A tyrosine on an exposed helical face marked the binding site of the target, a bacterial four helix bundle protein. Leucine, isoleucine and phenylalanine side chains formed a nonpolar strip beside it, with charged residues at either end.

Target sequence: MAKDPSRGEFRKRLYFFTLKLIEFIDQLPKDNVSQRIGDELFGSGTSVISSYIEASAATSTKEINIHTIASLKYANECKLWLALVRDSKRAKPEKVKWFLDELDDISKILADSIKK

Starting design, an 87-residue minibinder: MKIDKEKFFKRVKEKLKEEGINVEDEEKKLEELTDLFLRLTEALSKPNPDKKEIDELAEKLMDVLEEFPNIGIVAEILFKVYWEFRQ

Modelled complex:
Amino acid sequence: MAKDPSRGEFRKRLYFFTLKLIEFIDQLPKDNVSQRIGDELFGSGTSVISSYIEASAATSTKEINIHTIASLKYANECKLWLALVRDSKRAKPEKVKWFLDELDDISKILADSIKK
Amino acid sequence: MKIDKEKFFKRVKEKLKEEGINVEDEEKKLEELTDLFLRLTEALSKPNPDKKEIDELAEKLMDVLEEFPNIGIVAEILFKVYWEFRQ
């Protein structure tokens, strides 16, 4: 199966997103609630790219969709935790906005790639 | 922050063993994988990232990563250990 150049660019986008998310989590306050939210952000955020990579390795449409749907689910969970960070005032709104905007784009791409 | 390549490699190897992924016959590939991962993170962190360098490192990283079983778990462990070192 030949590699799709747009898939390579999307994987790099997910890599960049993930590294920026880790940097963002490092900057959260050190209280217990912030640390708990950071753990959830880390888990959901890294699962976006790990699930997508698993989809890239899959050979059947059914398996590709299963992992792509999982990646989309984690992207939506990540949005929820980021909204909680914003609404609880644990990070500057403009920093959170960047991640939410990026996840909107990521979610749309993932949703569009699910085959019926 | 600069991460010690050998410590990173050893910690990734430990985590893979904990997950039941045997990499003893693949140590050279794992060392290459962890080196490429760290080089990519450094390239992405530069003030003016070089797109050619990033594209080359990303392609090499994915080529090596695809040679491992449980590719999603391996990728996840790379990020988990990377986060440990940044704490």

All structures and outcomes described here were computed rather than measured, and real binding may differ. Each step made substitutions in the incumbent, the best design up to that point.

## Step 1: M62L+Y82Q+R86M

The predicted effect of M62L+Y82Q+R86M was a large loss of target engagement. Binder Met62 and Tyr82 had rested against target Arg11 and Leu19, respectively, while binder Arg86 formed a salt bridge with target Asp26. The variant could not be placed reliably, and no single substitution could be blamed. The starting design remained the incumbent.

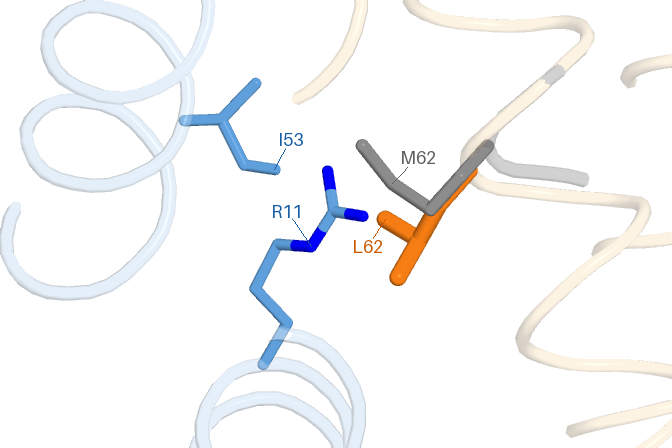
M62L near target Arg11 and Ile53, with the old side chain gray, the new one orange and target residues blue. Here and below, any dashes link polar atoms that lie close in one sampled model; only those that persist from model to model count as bonds in the text.

## Step 2: A58I+E76N+F79Q

With A58I+E76N+F79Q, modelled binding suffered severely, and no dependable complex emerged. Binder Ala58 had touched target Lys12, and binder Glu76 had only grazed the surface. Binder Phe79, however, had nestled among target Tyr15, Thr18, Leu19, Ile22, Thr46 and Ile49. A polar amide in that largely nonpolar hollow was a plausible, unproven cause. The set was discarded.

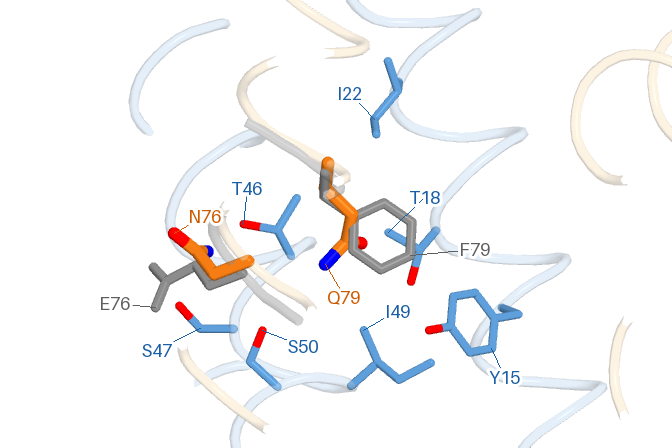
F79Q+E76N among target Tyr15, Ile22, Ile49 and Ser50.

## Step 3: M62L

The M62L variant was assessed alone, and its predicted binding was on par with the incumbent's. Leucine kept methionine's contact with target Arg11 and added target Lys12, while contacts elsewhere were both gained and lost. Methionine stayed. This tolerance suggested that the loss in step 1 involved Y82Q, R86M or both.

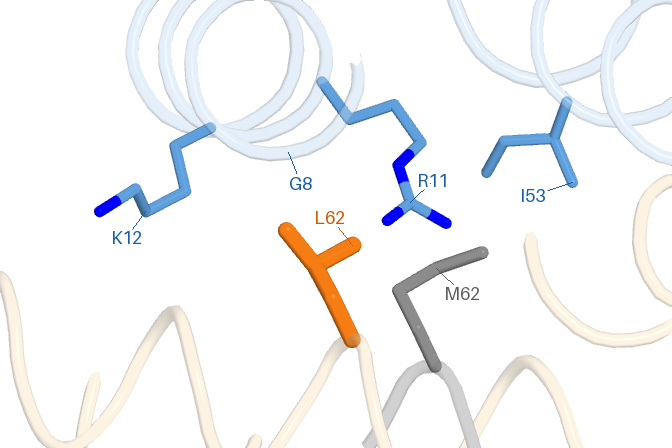
M62L beside target Arg11, Lys12 and Ile53.

## Step 4: W83K

The effect of W83K was a large improvement in predicted engagement. Like tryptophan, lysine lay against target Ile22, Ile25 and Phe42, but it also formed a salt bridge with target Asp26. Its hydrocarbon stem and charged tip apparently suited this border between nonpolar and acidic surface. Hydrogen bonds also appeared from binder Thr41 and the binder Phe37 backbone to target Tyr15, and from binder Glu76 to target Ser50. The variant became the incumbent.

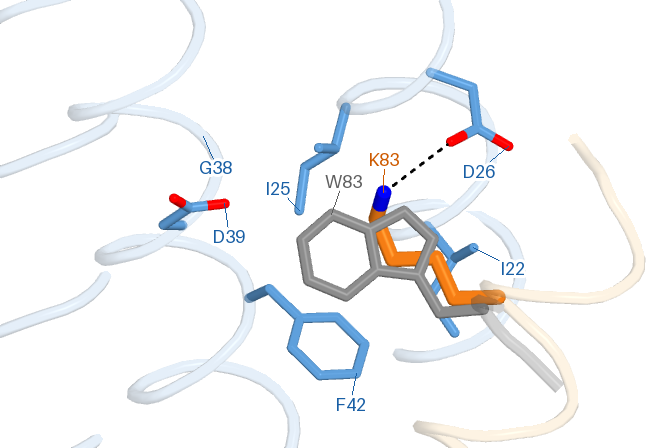
W83K beside target Ile22, Ile25, Asp26 and Phe42.

## Step 5: T41S+N70Q+E76Q

With T41S+N70Q+E76Q, computed binding was essentially unaffected. Binder Ser41 preserved threonine's hydrogen bond to target Tyr15 and its contact with target Leu19. Binder position 70 still only brushed target Glu54, and binder position 76 moved its hydrogen bond from target Ser50 to Ser47. These conservative substitutions were not kept.

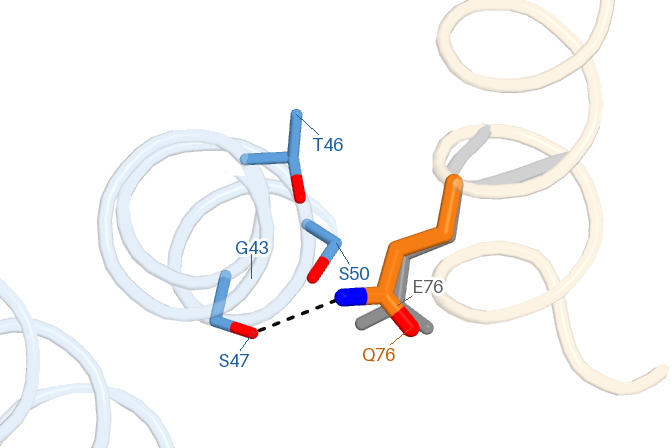
E76Q near target Thr46, Ser47 and Ser50.

## Step 6: F79G

The F79G variant was predicted to bind far more weakly than the incumbent and was rejected. Glycine removed the ring that had sat among target Tyr15, Ile22, Ile49 and their neighbours, and no credible binding arrangement remained. Lost packing was the likely cause, perhaps compounded by glycine's tendency to destabilize helices.

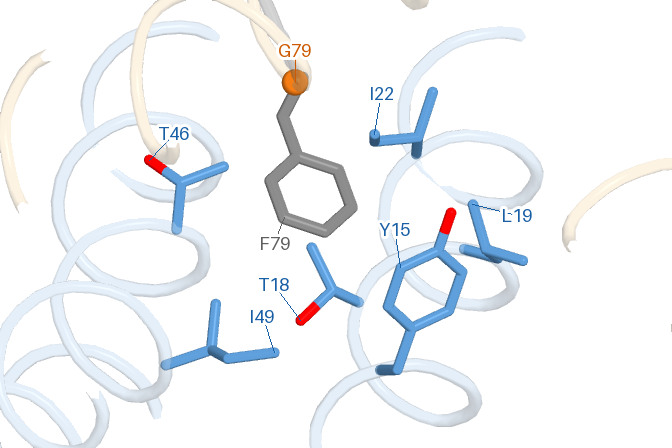
F79G superimposed on the earlier pose, among target Tyr15, Leu19, Ile22 and Ile49.

## Step 7: T41E+L44K+L61H

The modelled effect of T41E+L44K+L61H was sharply reduced engagement. Binder Glu41 lost the hydrogen bond to target Tyr15 and brought a negative charge near target Glu23. Binder Lys44 paired with that glutamate but gave up leucine's packing against target Tyr15. Binder His61 added a hydrogen bond to the tyrosine, while the one from the binder Phe37 backbone vanished. New polar contacts seemingly could not repay the cost of placing charges on a nonpolar patch, and the incumbent stood.

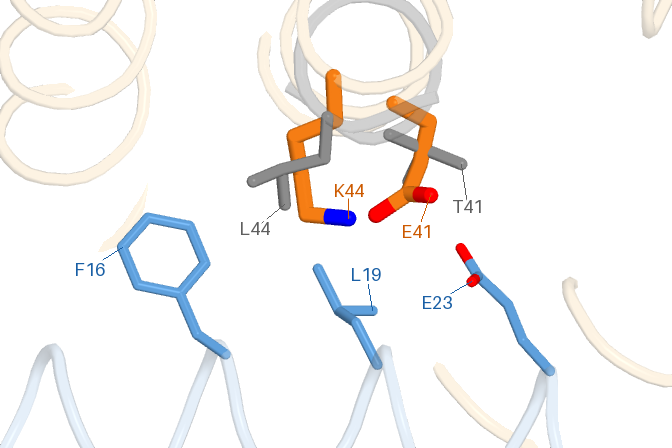
L44K+T41E near target Phe16, Leu19 and Glu23, with the old binder superimposed on the new pose.

## Step 8: T41S+S45M+E66F

With T41S+S45M+E66F, predicted binding improved. Binder Ser45 and Glu66 had made no lasting contact, whereas the new methionine reached target Phe16, Leu19 and Lys20, and the new phenylalanine met target Ser56. Binder Ser41 kept threonine's contacts. A wider nonpolar footprint probably explained the gain, although no substitution was tested alone. All three were carried forward.

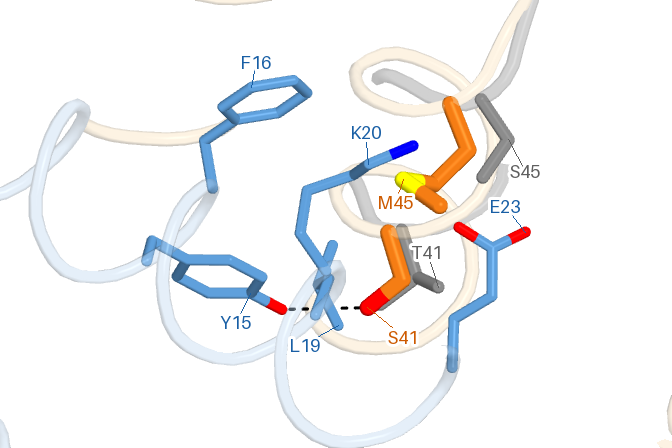
T41S+S45M beside target Tyr15, Phe16, Leu19 and Lys20.

## Step 9: E76Y

The E76Y variant roughly matched the incumbent in computed binding and was not adopted. Glutamate's hydrogen bond to target Ser50 gave way to ring packing against target Phe42 and Thr46, apparently an even trade.

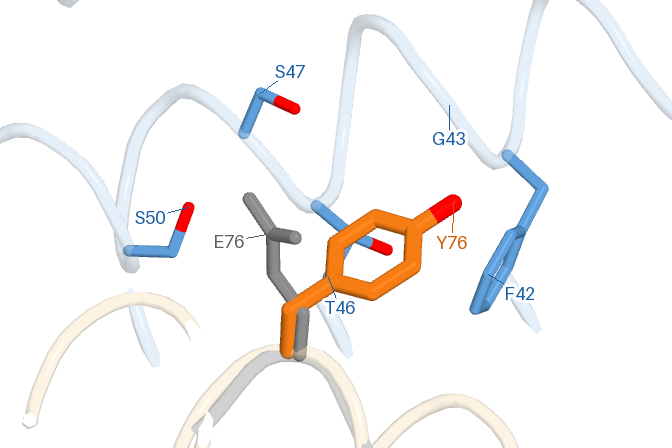
E76Y near target Phe42, Thr46 and Ser50.

## Step 10: I54Y+D55R+A58W

The expected effect of I54Y+D55R+A58W was a steep fall in engagement, with no trustworthy placement of the binder. All three original residues had contacted target Lys12, binder Asp55 through a salt bridge. Arginine may have repelled that lysine, and the large rings may have crowded it, but these effects could not be separated. The set was dropped.

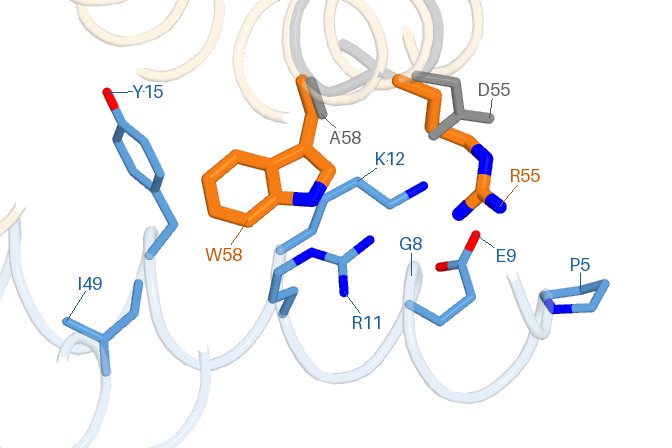
A58W+D55R superimposed on the earlier pose, near target Glu9, Arg11, Lys12 and Tyr15.

## Step 11: L44M+I71P+R86S

As for L44M+I71P+R86S, modelled binding improved. Binder Met44 kept leucine's contacts with target Tyr15, Phe16 and Leu19 and extended to target Lys12. Binder Pro71 still touched target Ile53 and Ala57 but no longer target Glu54, which gained a hydrogen bond from the binder Ile73 backbone. Proline is often well tolerated at the start of a helix, as it seemed to be here. Binder Ser86 replaced arginine's salt bridge to target Asp26 with a hydrogen bond. Credit could not be divided, and the whole set entered the incumbent.

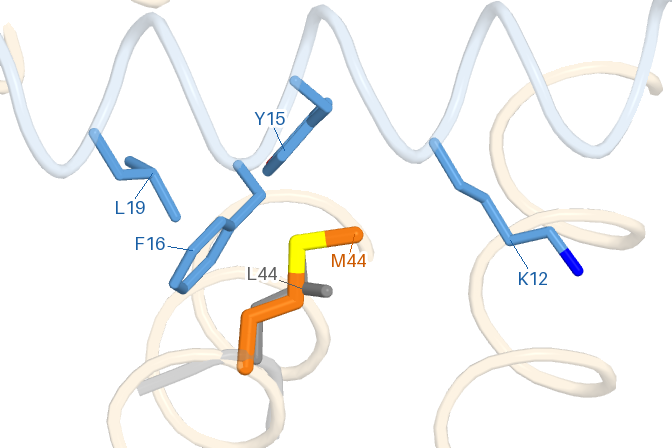
L44M beside target Lys12, Tyr15, Phe16 and Leu19.

## Step 12: F37L+S41V+F79M

The F37L+S41V+F79M variant was far weaker than the incumbent in predicted binding, and its position on the target was uncertain. Every replaced residue had contacted target Tyr15. Removing both aromatic rings and a hydrogen-bonding hydroxyl probably dismantled the binder's pocket for that tyrosine. None of the substitutions was retained.

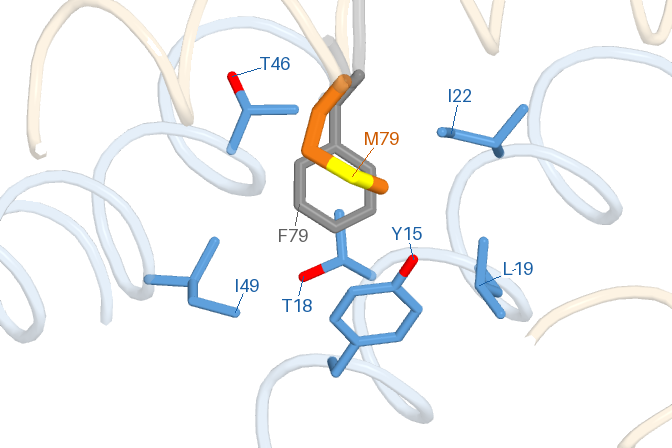
F79M superimposed on the earlier pose, among target Tyr15, Leu19, Ile22 and Ile49.

## Step 13: F79H

The computed effect of F79H was greatly reduced engagement, without a reliable complex. Histidine kept a flat ring but was smaller and more polar than phenylalanine. The hollow lined by target Tyr15, Leu19, Ile22 and Ile49 thus seemed to need a large nonpolar ring, consistent with the glutamine, glycine and methionine variants. Phenylalanine stayed.

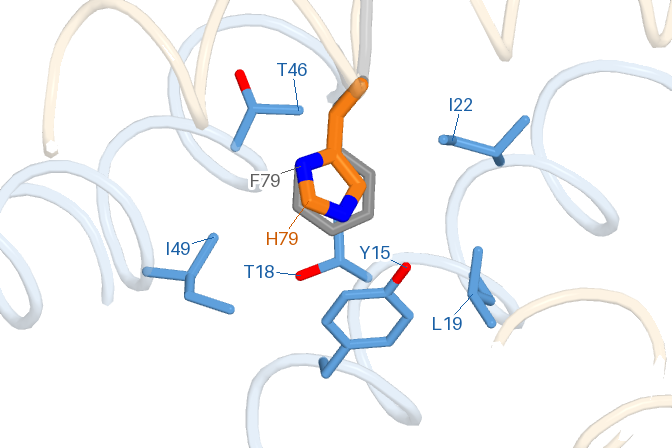
F79H superimposed on the earlier pose, among target Tyr15, Thr18, Ile22 and Ile49.

## Step 14: F37Y

With F37Y, predicted binding suffered badly, and the variant was set aside. Binder Phe37 had engaged target Tyr15 through packing and a backbone hydrogen bond. The added hydroxyl may have lacked room or a polar partner, but without a dependable structure the contacts could not settle the cause.

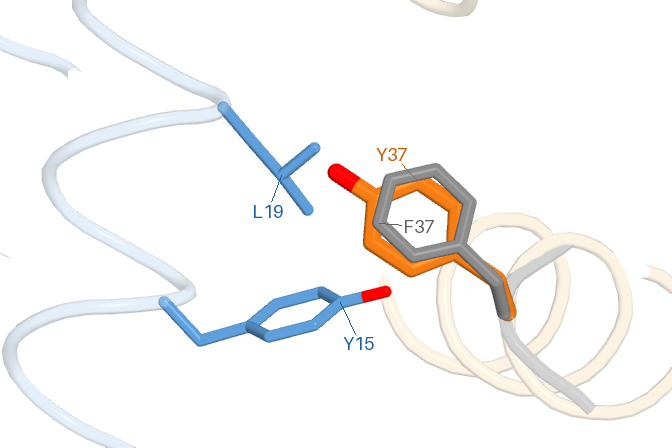
F37Y superimposed on the earlier pose, beside target Tyr15 and Leu19.

## Step 15: F37I+P71Q+S86A

The F37I+P71Q+S86A variant was expected to bind much more weakly than the incumbent, and it found no convincing fit. It lacked the ring beside target Tyr15, the proline against target Ile53 and Ala57, and the hydroxyl bonded to target Asp26. Step 14 made binder position 37 a suspect without clearing the others. The incumbent was unchanged.

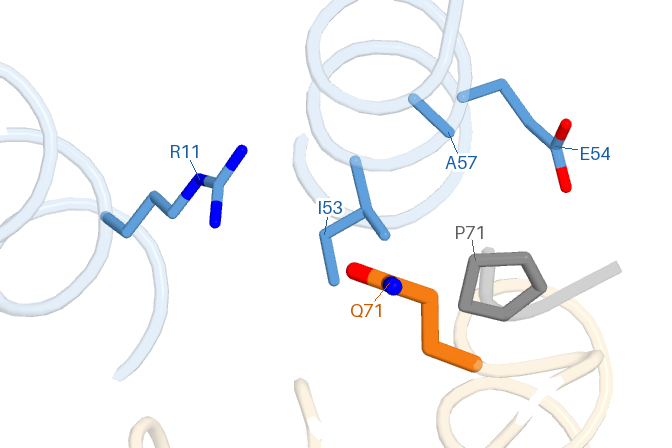
P71Q near target Ile53, Glu54 and Ala57.

## Step 16: S41Q+L65M+Q87I

The predicted effect of S41Q+L65M+Q87I was reduced engagement. Binder Gln41 still touched target Leu19 but lost the hydrogen bond to target Tyr15, perhaps because it was too long. Binder Met65 maintained contact with target Ile53 while binder Phe66 lost it, and binder Ile87 scarcely reached target Asp26, where glutamine had rested. Any of these losses could have contributed, and the set was rejected.

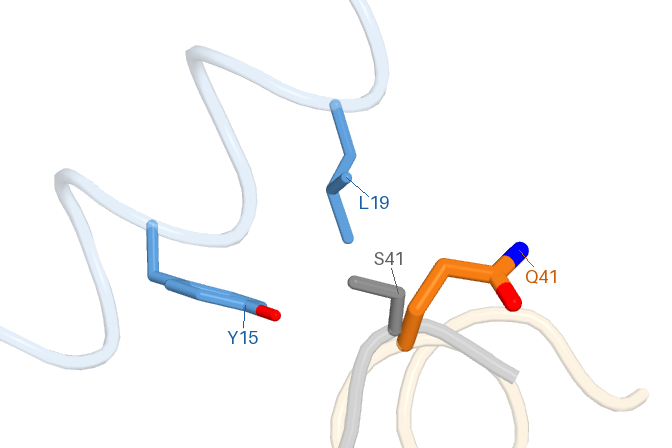
S41Q beside target Tyr15 and Leu19.

## Step 17: F37W+Y82R+K83E

With F37W+Y82R+K83E, modelled binding deteriorated greatly, leaving no well-defined complex. Binder Glu83 put an acid where lysine had paired with target Asp26, and binder Arg82 put a charge where tyrosine had covered target Leu19 and Ile22. Binder Trp37 enlarged the ring next to target Tyr15. Each was a plausible liability, and none was kept.

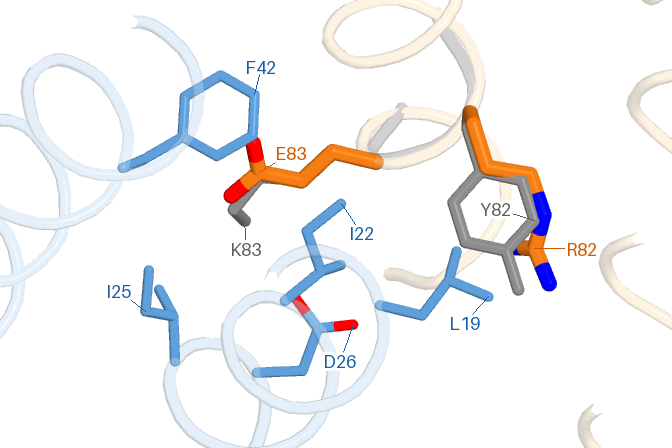
K83E+Y82R superimposed on the earlier pose, near target Leu19, Ile22, Asp26 and Phe42.

## Step 18: K83R

The K83R variant was comparable to the incumbent in predicted binding. Arginine still lay against target Ile22 and Phe42 but left target Ile25, and its salt bridge went to target Asp39 instead of Asp26. Binder Ser86 also lost its hydrogen bond. Either long, positive side chain apparently served here, and lysine remained.

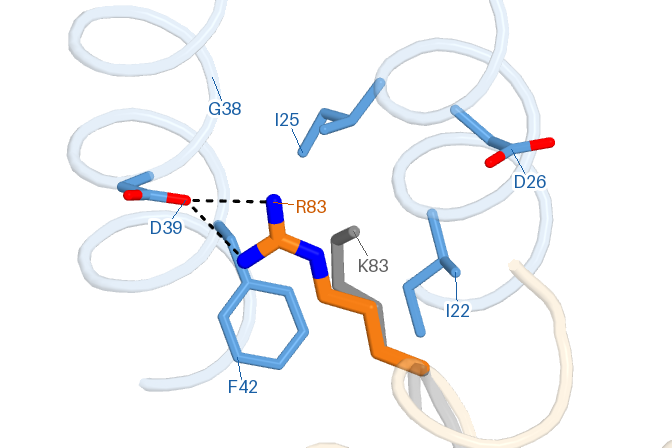
K83R among target Ile22, Asp26, Asp39 and Phe42.

## What the predictions favored

The best design was the incumbent from step 11, carrying T41S+L44M+S45M+E66F+I71P+W83K+R86S. Its interface was modelled with confidence, and its predicted binding was far better than that of the starting design.

Final sequence: MKIDKEKFFKRVKEKLKEEGINVEDEEKKLEELTDLFLRLSEAMMKPNPDKKEIDELAEKLMDVLFEFPNPGIVAEILFKVYKEFSQ

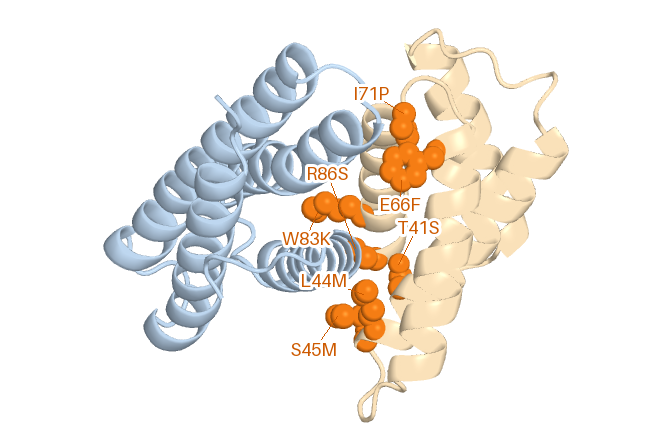
The final complex, with the target pale blue, the binder pale orange and side chains that differ from the start as orange spheres.

The predictions favored a binder that enclosed target Tyr15 and covered the adjoining nonpolar strip. This meant phenylalanine at binder positions 37 and 79, and a small hydroxyl-bearing residue at binder position 41 to hydrogen bond with the tyrosine. Binder position 83 did best with a long, positive side chain that crossed nonpolar surface to reach a target aspartate. Methionines at binder positions 44 and 45, together with binder Phe66, Pro71 and Ser86, were favored only as parts of sets, while binder positions 62 and 76 tolerated some variation.

The clearest changes to avoid were replacements of binder Phe37 or Phe79, even by similar rings. On the less direct evidence of combined substitutions, the predictions also disfavored removing binder Tyr82, placing charges over target Leu19, crowding target Lys12 with bulky or positive groups, and facing target Asp26 with another acid.